# Side-chain replacements in a minibinder against a DUF2283 protein

The surface this binder covered was mostly beta strands and their connecting loops, with a mix of acidic, small polar and hydrophobic side chains. It belonged to a DUF2283 domain-containing protein from Actinomycetes, and the binder was a 90-residue helical design. All structures and outcomes here were computed, with no affinity measured.

Target sequence: MTAPRVTYDAVADAAYIYLTSEIPPGGVSNTIPVDAAAIGGTVNLDLDARGVLVGIEVLGASAKLDPSLLPEQ

Starting binder: MYSDWFTEENLNKLVTHYAKRAKDPTFSPAVRIQKLRTAKQSTRDYKVANGIDASKESVNELFLKLIFERIPDLEELLKELGGSMKELLQ

The predicted pose of the binder on its target:
């Protein structure tokens, strides 16, 4: 078992945590923001057409995620 | 706490990110439109957090300014995705 792949865009301070090995084109067919009032609408749960969670999008990632999860820039 | 995070700089980062998502074919057309709606919601949340006029008109004005800077052909993109400016600005 390997750790999930995480990408990080330091300019946008945006991280993406992949819960599958890859997402094909059009593979994210629904997105659900976590309660915006609690976190400013900055965590999004991405699902495929089956309703399976394929990724987690975290904005403001440097403030929300342990630095060890963010790839080197 | 979270209200302190919602600076103009951080709003710009959010909108930049969602504009990139709206152009990303990994996401279905419906999700790409939803990313634009989320950028608008982030603009409203910014205004609320900073005690600024968050009326529909004020939010649409700021959102359009920010999003057109990043997607100058927004109307054309929305048509391609099956959406419209009217629906986005509701």
């Amino acid at each position: 078992m390997t750790a999930p792949r995480v990408t990080y865009d330091a300019v946008a301070d945006a991280a993406y945590i992949y819960l599958t090995s890859e997402i094909p084109p059009g593979g994210v067919s629904n997105t659900i923001p976590v309660d915006a009032a609690a976190i400013g609408g900055t965590v999004n749960l991405d699902l495929d057409a089956r309703g399976v969670l394929v990724g987690i999008e975290v904005l403001g990632a440097s403030a929300k995620l342990d630095p060890s999860l963010l790839p080197e820039q | 706490m979270y209200s302190d995070w919602f600076t103009e700089e951080n709003l710009n980062k959010l909108v930049t990110h969602y504009a990139k998502r709206a152009k990303d074919p990994t996401f279905s057309p419906a999700v790409r439109i939803q990313k634009l709606r989320t950028a608008k919601q982030s603009t409203r949340d910014y205004k609320v957090a900073n005690g600024i006029d968050a009326s529909k008109e004020s939010v649409n004005e700021l959102f359009l300014k920010l999003i057109f800077e990043r997607i100058p052909d927004l109307e054309e993109l929305l048509k391609e995705l099956g959406g419209s400016m009217k629906e986005l600005l509701q």

The binder met the target through its N-terminal loop, its first two helices and the loop between them. Every replacement was made in the binder, and each mutant was built on and compared with the reference, meaning the best design up to that point.

## Phenylalanine in place of Leu14, leucine in place of Tyr18

Against the starting reference, this double mutant likely lost on binding. Both original residues sat in helix 1 against the target's Leu59, and Tyr18 also hydrogen-bonded to target Asn44 and the Gly41 backbone. Leucine lacks that hydroxyl, and phenylalanine may have crowded the site. The new side chains could not be placed reliably, however, and neither replacement could be blamed alone.

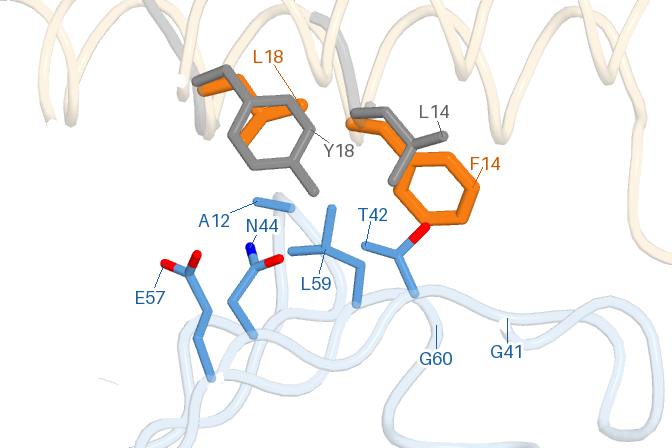
Phenylalanine in place of Leu14 and leucine in place of Tyr18, with old side chains gray, new ones orange and target residues, including Asn44 and Leu59, blue. Here and below, any dashes link polar atoms that lie close in one sampled model; some don't hold up in repeat predictions, and the text doesn't count them.

## Methionine in place of Thr38

Taken alone, this mutant may well have bound far more tightly than the reference, by prediction. Thr38, in helix 2, had only grazed the target's Gly41, whereas methionine lay against target Thr31, Pro33 and Asn44. The binder's Gln34 also gained a hydrogen bond to the Thr31 backbone. The long, flexible side chain probably covered surface that threonine could not reach. Met38 was carried forward.

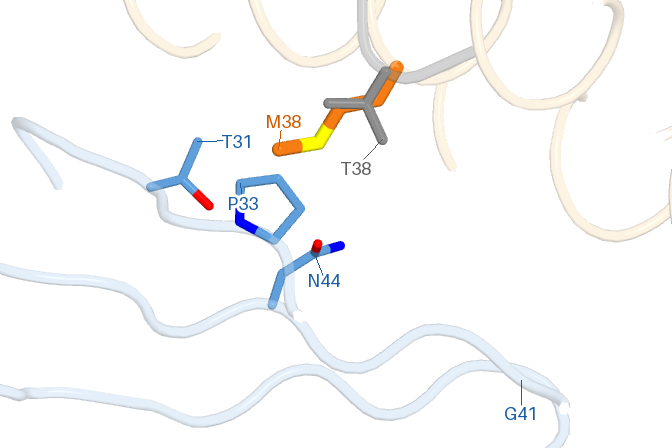
Methionine in place of Thr38, beside target Thr31, Pro33, Gly41 and Asn44.

## Leucine in place of Phe27

Predicted affinity improved after this replacement in the loop between the helices. Both side chains rested on the target's Val28, but the binder's Arg21 now gained a salt bridge to target Asp46, while binder Thr26 and Gln34 lost hydrogen bonds to the target backbone. The smaller leucine may have left room for the charged pair to meet. Leu27 joined Met38 in the reference.

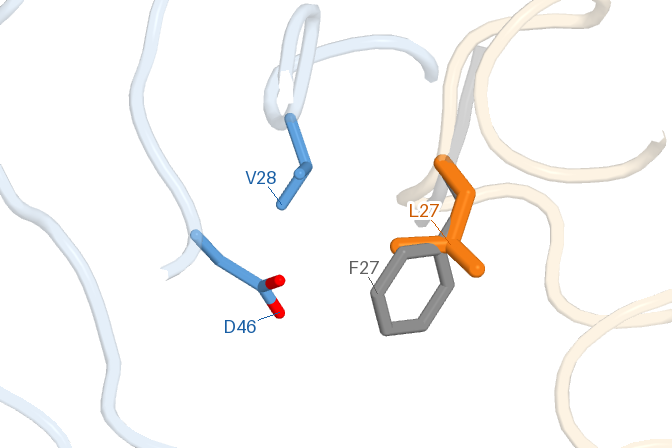
Leucine in place of Phe27, with target Val28 and Asp46.

## Threonine in place of Lys35

Carrying this replacement, the modelled complex appeared far less stable than the reference. From helix 2, Lys35 had formed salt bridges with the target's Asp46 and Glu57 and a hydrogen bond to its Thr31. Threonine, short and neutral, made no lasting contact, and binder Tyr18 and Met38 lost their hold on target Asn44. The acidic pair probably needed a positive charge within reach.

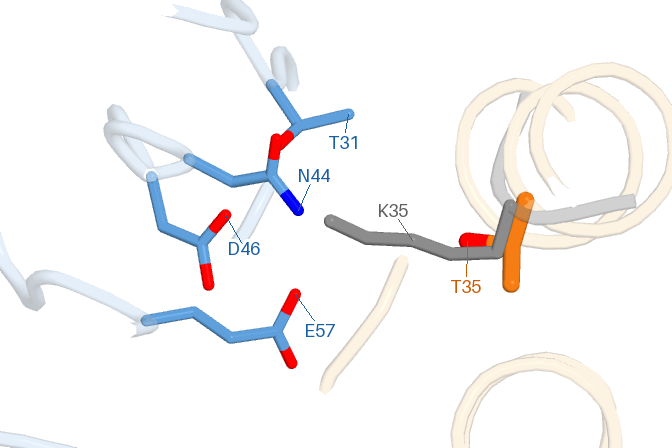
Threonine in place of Lys35, with target Thr31, Asp46 and Glu57.

## Threonine in place of Leu27, leucine in place of Val31

Assessed for binding to the target, this mutant was predicted to be much weaker than the reference. Threonine only brushed the target's Val28, where leucine had packed. In helix 2, Leu31 kept most of valine's contacts but lost target Ser29, and the binder's Ser28 lost a hydrogen bond to the Val28 backbone. Either less hydrophobic surface at 27 or more bulk at 31 could have been responsible.

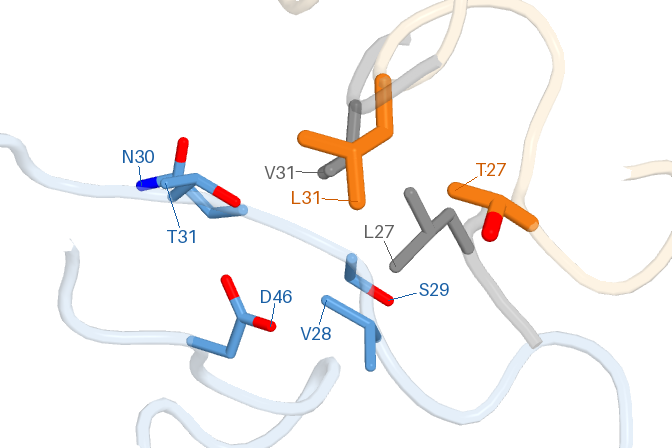
Threonine in place of Leu27 and leucine in place of Val31, along target Val28 to Thr31.

## Tyrosine in place of Val31

Against the reference, tyrosine likely lost on binding by a wide margin. Valine had fitted along the target from Val28 to Thr31. Tyrosine kept only Val28 from that stretch and hydrogen-bonded to target Asp46, which lost its salt bridge with the binder's Arg21. The binder's loop also lost contacts with target Ile23 and Gly26. The large ring seemingly disturbed more than its new hydrogen bond repaid.

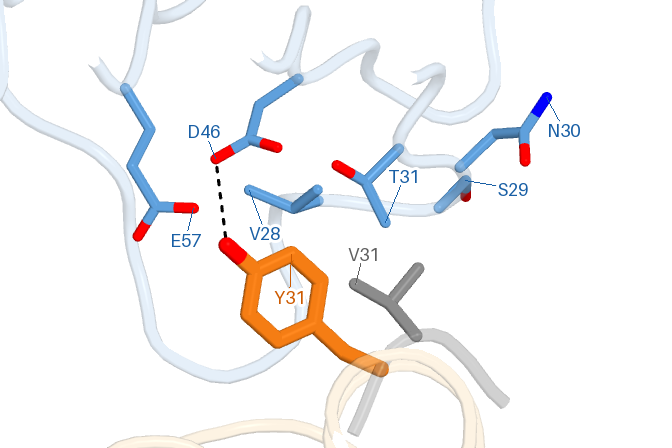
Tyrosine in place of Val31, with target Val28 to Thr31 and Asp46.

## Serine in place of Thr26

On its own, the serine mutant may well have bound as tightly as the reference in the model. Like threonine, it touched the target's Ile23 and made backbone hydrogen bonds with target Gly27 and Val28, adding another with Gly26. This loop position appeared to work mainly through its backbone, which would make threonine's methyl group dispensable. The reference kept Thr26.

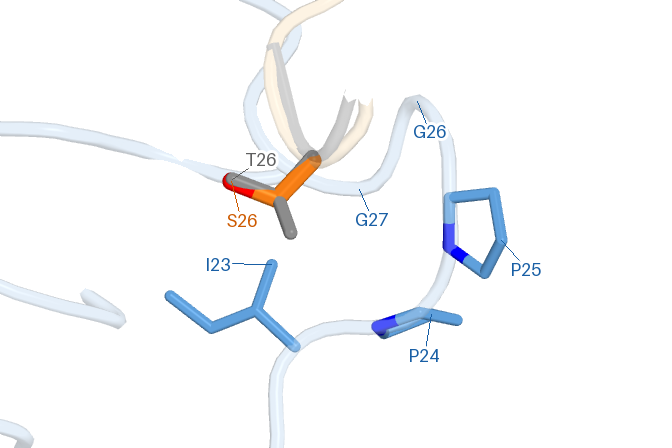
Serine in place of Thr26, beside the target loop from Ile23 to Gly27.

## Serine in place of Lys35

Computed affinity was sharply reduced after this replacement. Serine kept none of lysine's contacts with the target's Thr31, Asp46 and Glu57, and the binder's Met38 came away from target Asn44. Hydrogen bonds gained elsewhere did not compensate. As with threonine, a short hydroxyl side chain seemed unable to stand in for a long, charged one.

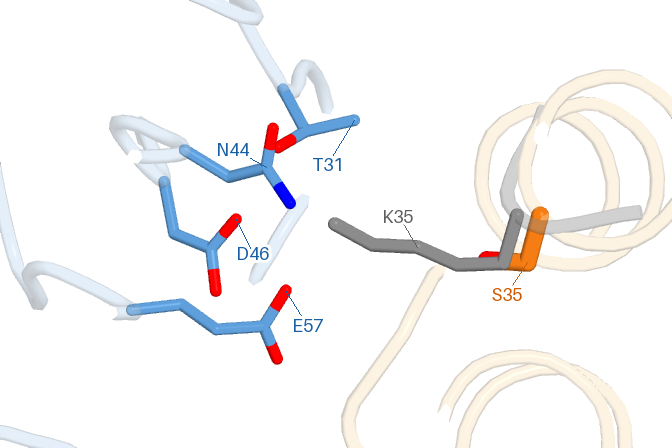
Serine in place of Lys35, with target Thr31, Asn44, Asp46 and Glu57.

## Isoleucine in place of Leu27

With isoleucine here, the predicted complex appeared much less stable than the reference. Both isomers lay against the target's Val28, and no other contact changed, so the contacts did not explain the result. Matching size and hydrophobicity was no guarantee of a matching outcome.

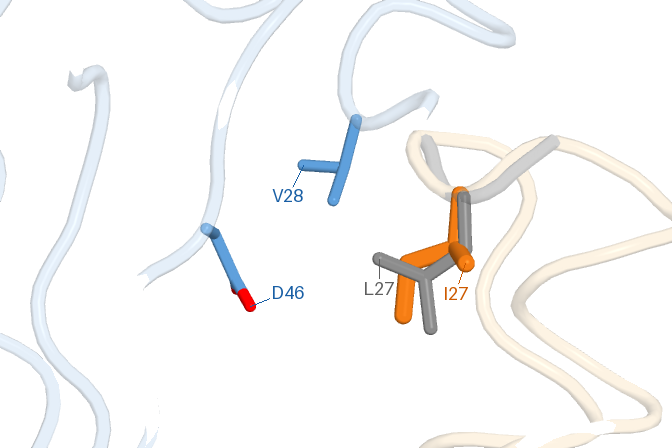
Isoleucine in place of Leu27, with target Val28 and Asp46.

## Phenylalanine in place of Tyr2

In predicted binding to the target, this mutant was about as strong as the reference. Tyr2, in the N-terminal loop, had leaned on the target's Gly40, while phenylalanine found no consistent partner. That contact at the edge of the interface probably contributed little. Tyr2 stayed.

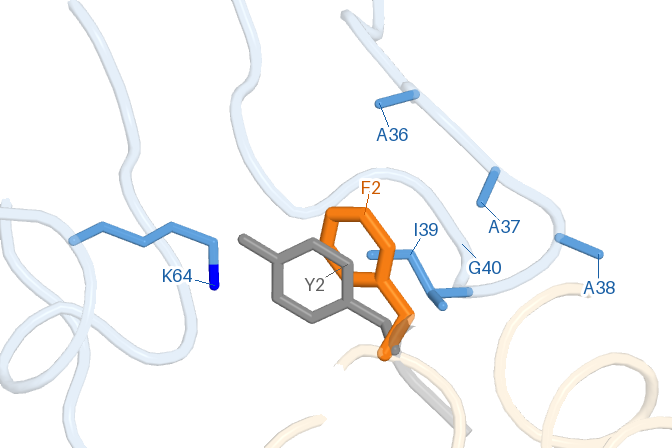
Phenylalanine in place of Tyr2, near target Ala36 to Gly40.

## Serine in place of Met38

Set against the reference, serine likely lost on binding. Methionine's packing with the target's Thr31, Pro33 and Asn44 disappeared, and nothing took its place. This agreed with the earlier comparison with threonine: a small polar residue seemed too short to span the gap from helix 2.

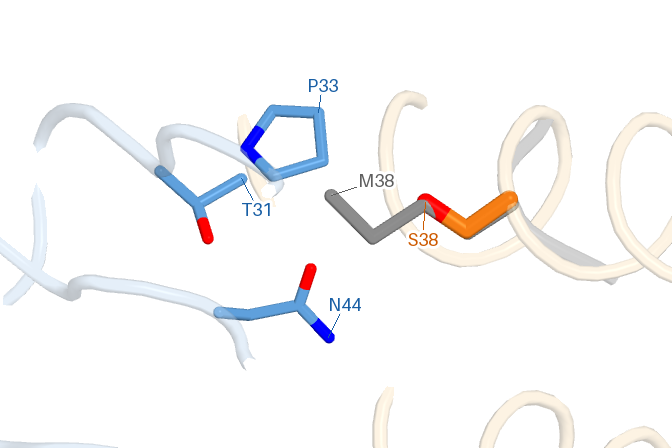
Serine in place of Met38, with target Thr31, Pro33 and Asn44.

## Glutamate in place of Pro25

Taken alone, this mutant may well have matched the reference in predicted affinity. The backbone hydrogen bond to the target's Gly26 survived, and neither side chain made a contact of its own. The binder's loop apparently tolerated both the loss of proline's rigidity and an added negative charge. Pro25 was retained.

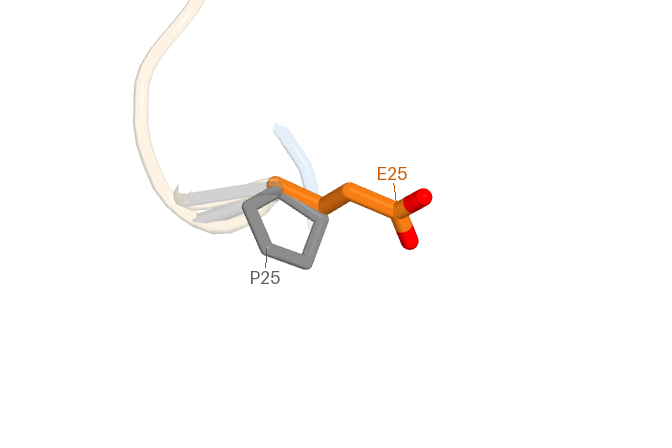
Glutamate in place of Pro25, with no target residue near enough to be drawn.

## Asparagine in place of Leu27, threonine in place of Met38

Expected affinity was greatly reduced after these replacements. Asparagine only skimmed the target's Gly26 and Val28, and threonine gave up all of methionine's packing. The binder's Tyr18 also lost its hydrogen bond to target Asn44, and Lys35 its salt bridge to target Asp46. Threonine had already compared poorly with methionine at 38, so asparagine's share of the loss remained uncertain.

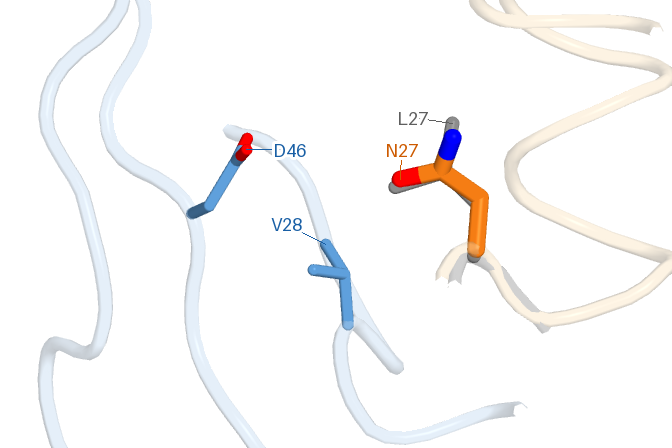
Asparagine in place of Leu27, with target Val28 and Asp46.

## Lysine in place of Leu27

Carrying lysine here, the computed complex appeared far less stable than the reference. Lysine still lay on the target's Val28, but the binder's Arg21 lost its salt bridges with target Asp46 and Glu57. Extra positive charge near an acidic patch can look attractive, yet here it may have repelled the arginine already serving that patch.

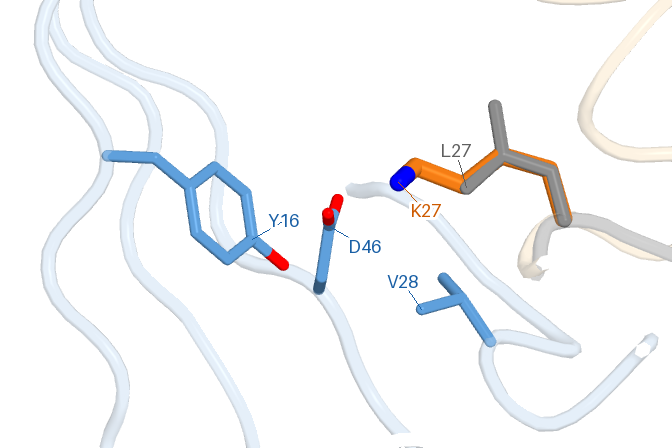
Lysine in place of Leu27, with target Tyr16, Val28 and Asp46.

## Serine in place of Met1, alanine in place of Leu14

Assessed against the target, this double mutant was predicted to bind more strongly than the reference. Position 1 had no lasting target contact in either form. Alanine made only glancing contact with the target's Leu59, where leucine had packed, but the binder's Trp5 now settled against Leu59. Trimming position 14 may have made room for the indole ring, although neither replacement was tested separately. Both were carried forward, alongside Leu27 and Met38.

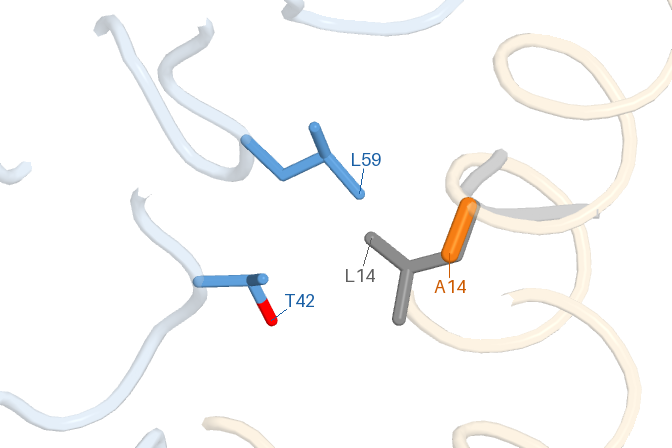
Alanine in place of Leu14, with target Thr42 and Leu59.

## Glutamine in place of Arg21

Against the updated reference, glutamine likely lost heavily on binding. Arg21, in helix 1, had rested on the target's Tyr16 and paired with its Asp46 and Glu57. Glutamine managed only a hydrogen bond to Glu57, and binder Lys13 and His17 lost packing further along the helix. A shorter, neutral amide probably could not replace arginine's charge and reach.

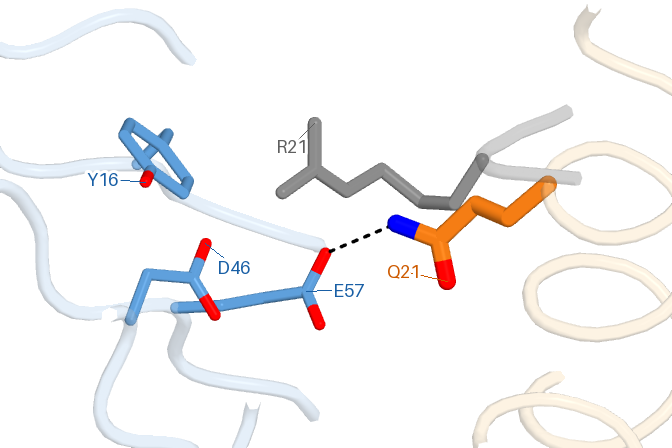
Glutamine in place of Arg21, with target Tyr16, Asp46 and Glu57.

## Valine in place of Leu27

By itself, the valine mutant may well have bound as tightly as the reference, going by the model. It preserved the packing against the target's Val28 and changed no other contact. Valine is beta-branched like isoleucine, so branching alone could not account for isoleucine's poor showing, although the two were tried on different references. Leu27 remained.

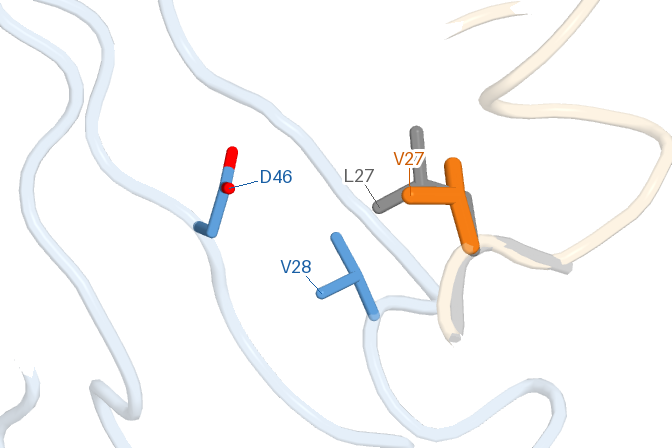
Valine in place of Leu27, with target Val28 and Asp46.

## Arginine in place of Lys35

Predicted affinity was essentially unchanged after this replacement. Arginine reproduced lysine's salt bridges with the target's Asp46 and Glu57 and its contacts with target Thr31, though binder Val31, Gln34 and Met38 no longer packed against that threonine. Together with the serine and threonine mutants, this suggested that length and positive charge were what mattered. Lys35 was kept.

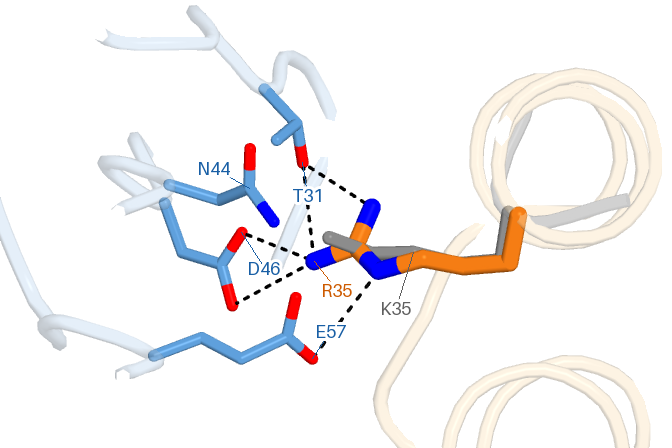
Arginine in place of Lys35, with target Thr31, Asp46 and Glu57.

## Isoleucine in place of Pro25

With this replacement, the modelled complex appeared about as stable as the reference. Isoleucine held the same backbone hydrogen bond to the target's Gly26 as proline and glutamate had, so side-chain identity seemed to matter little here. It was not carried forward.

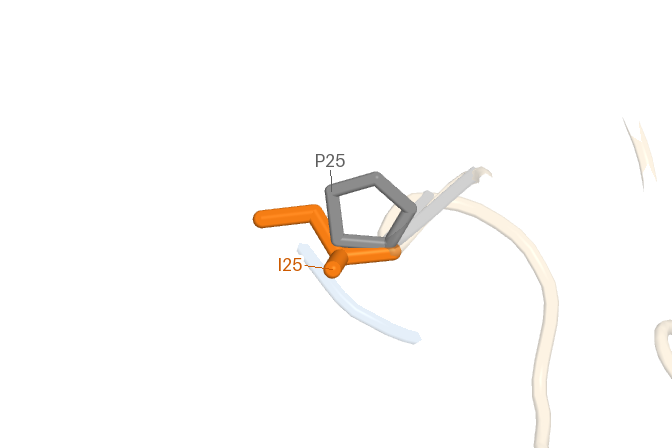
Isoleucine in place of Pro25, with no target residue close enough to show.

## The best design

The top-ranked design carried serine in place of Met1, alanine in place of Leu14, leucine in place of Phe27 and methionine in place of Thr38. It was predicted to bind far better than the starting binder, and its interface was modelled with confidence.

Final binder: SYSDWFTEENLNKAVTHYAKRAKDPTLSPAVRIQKLRMAKQSTRDYKVANGIDASKESVNELFLKLIFERIPDLEELLKELGGSMKELLQ

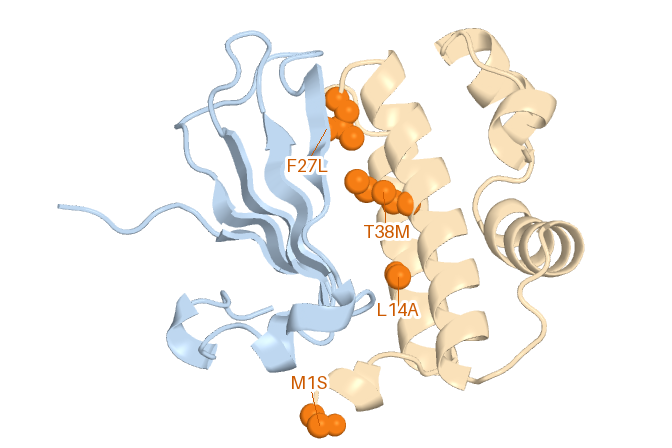
The whole final complex, with the target pale blue, the binder pale orange and side chains that differ from the start as orange spheres.

## What this target wants from a binder

The predictions favored long, positively charged side chains facing the target's Asp46 and Glu57: arginine at binder position 21, and lysine or arginine at 35. They also favored well-fitted hydrophobic residues around that pair. These were methionine at 38, reaching target Thr31, Pro33 and Asn44, a compact valine at 31, and leucine or valine at 27 against target Val28.

Around the target's Leu59, the best design used Trp5, His17 and Tyr18 with a small alanine at 14, though the evidence for positions 14 and 18 came only from double mutants. Binder positions 25 and 26 paired with the target through their backbones and tolerated the replacements tried, as did the peripheral position 2.

The predictions argued against shorter, neutral residues at 21 and 35, small polar ones at 38, and tyrosine at 31. At 27 they disfavored phenylalanine, lysine and, for reasons the contacts left open, isoleucine.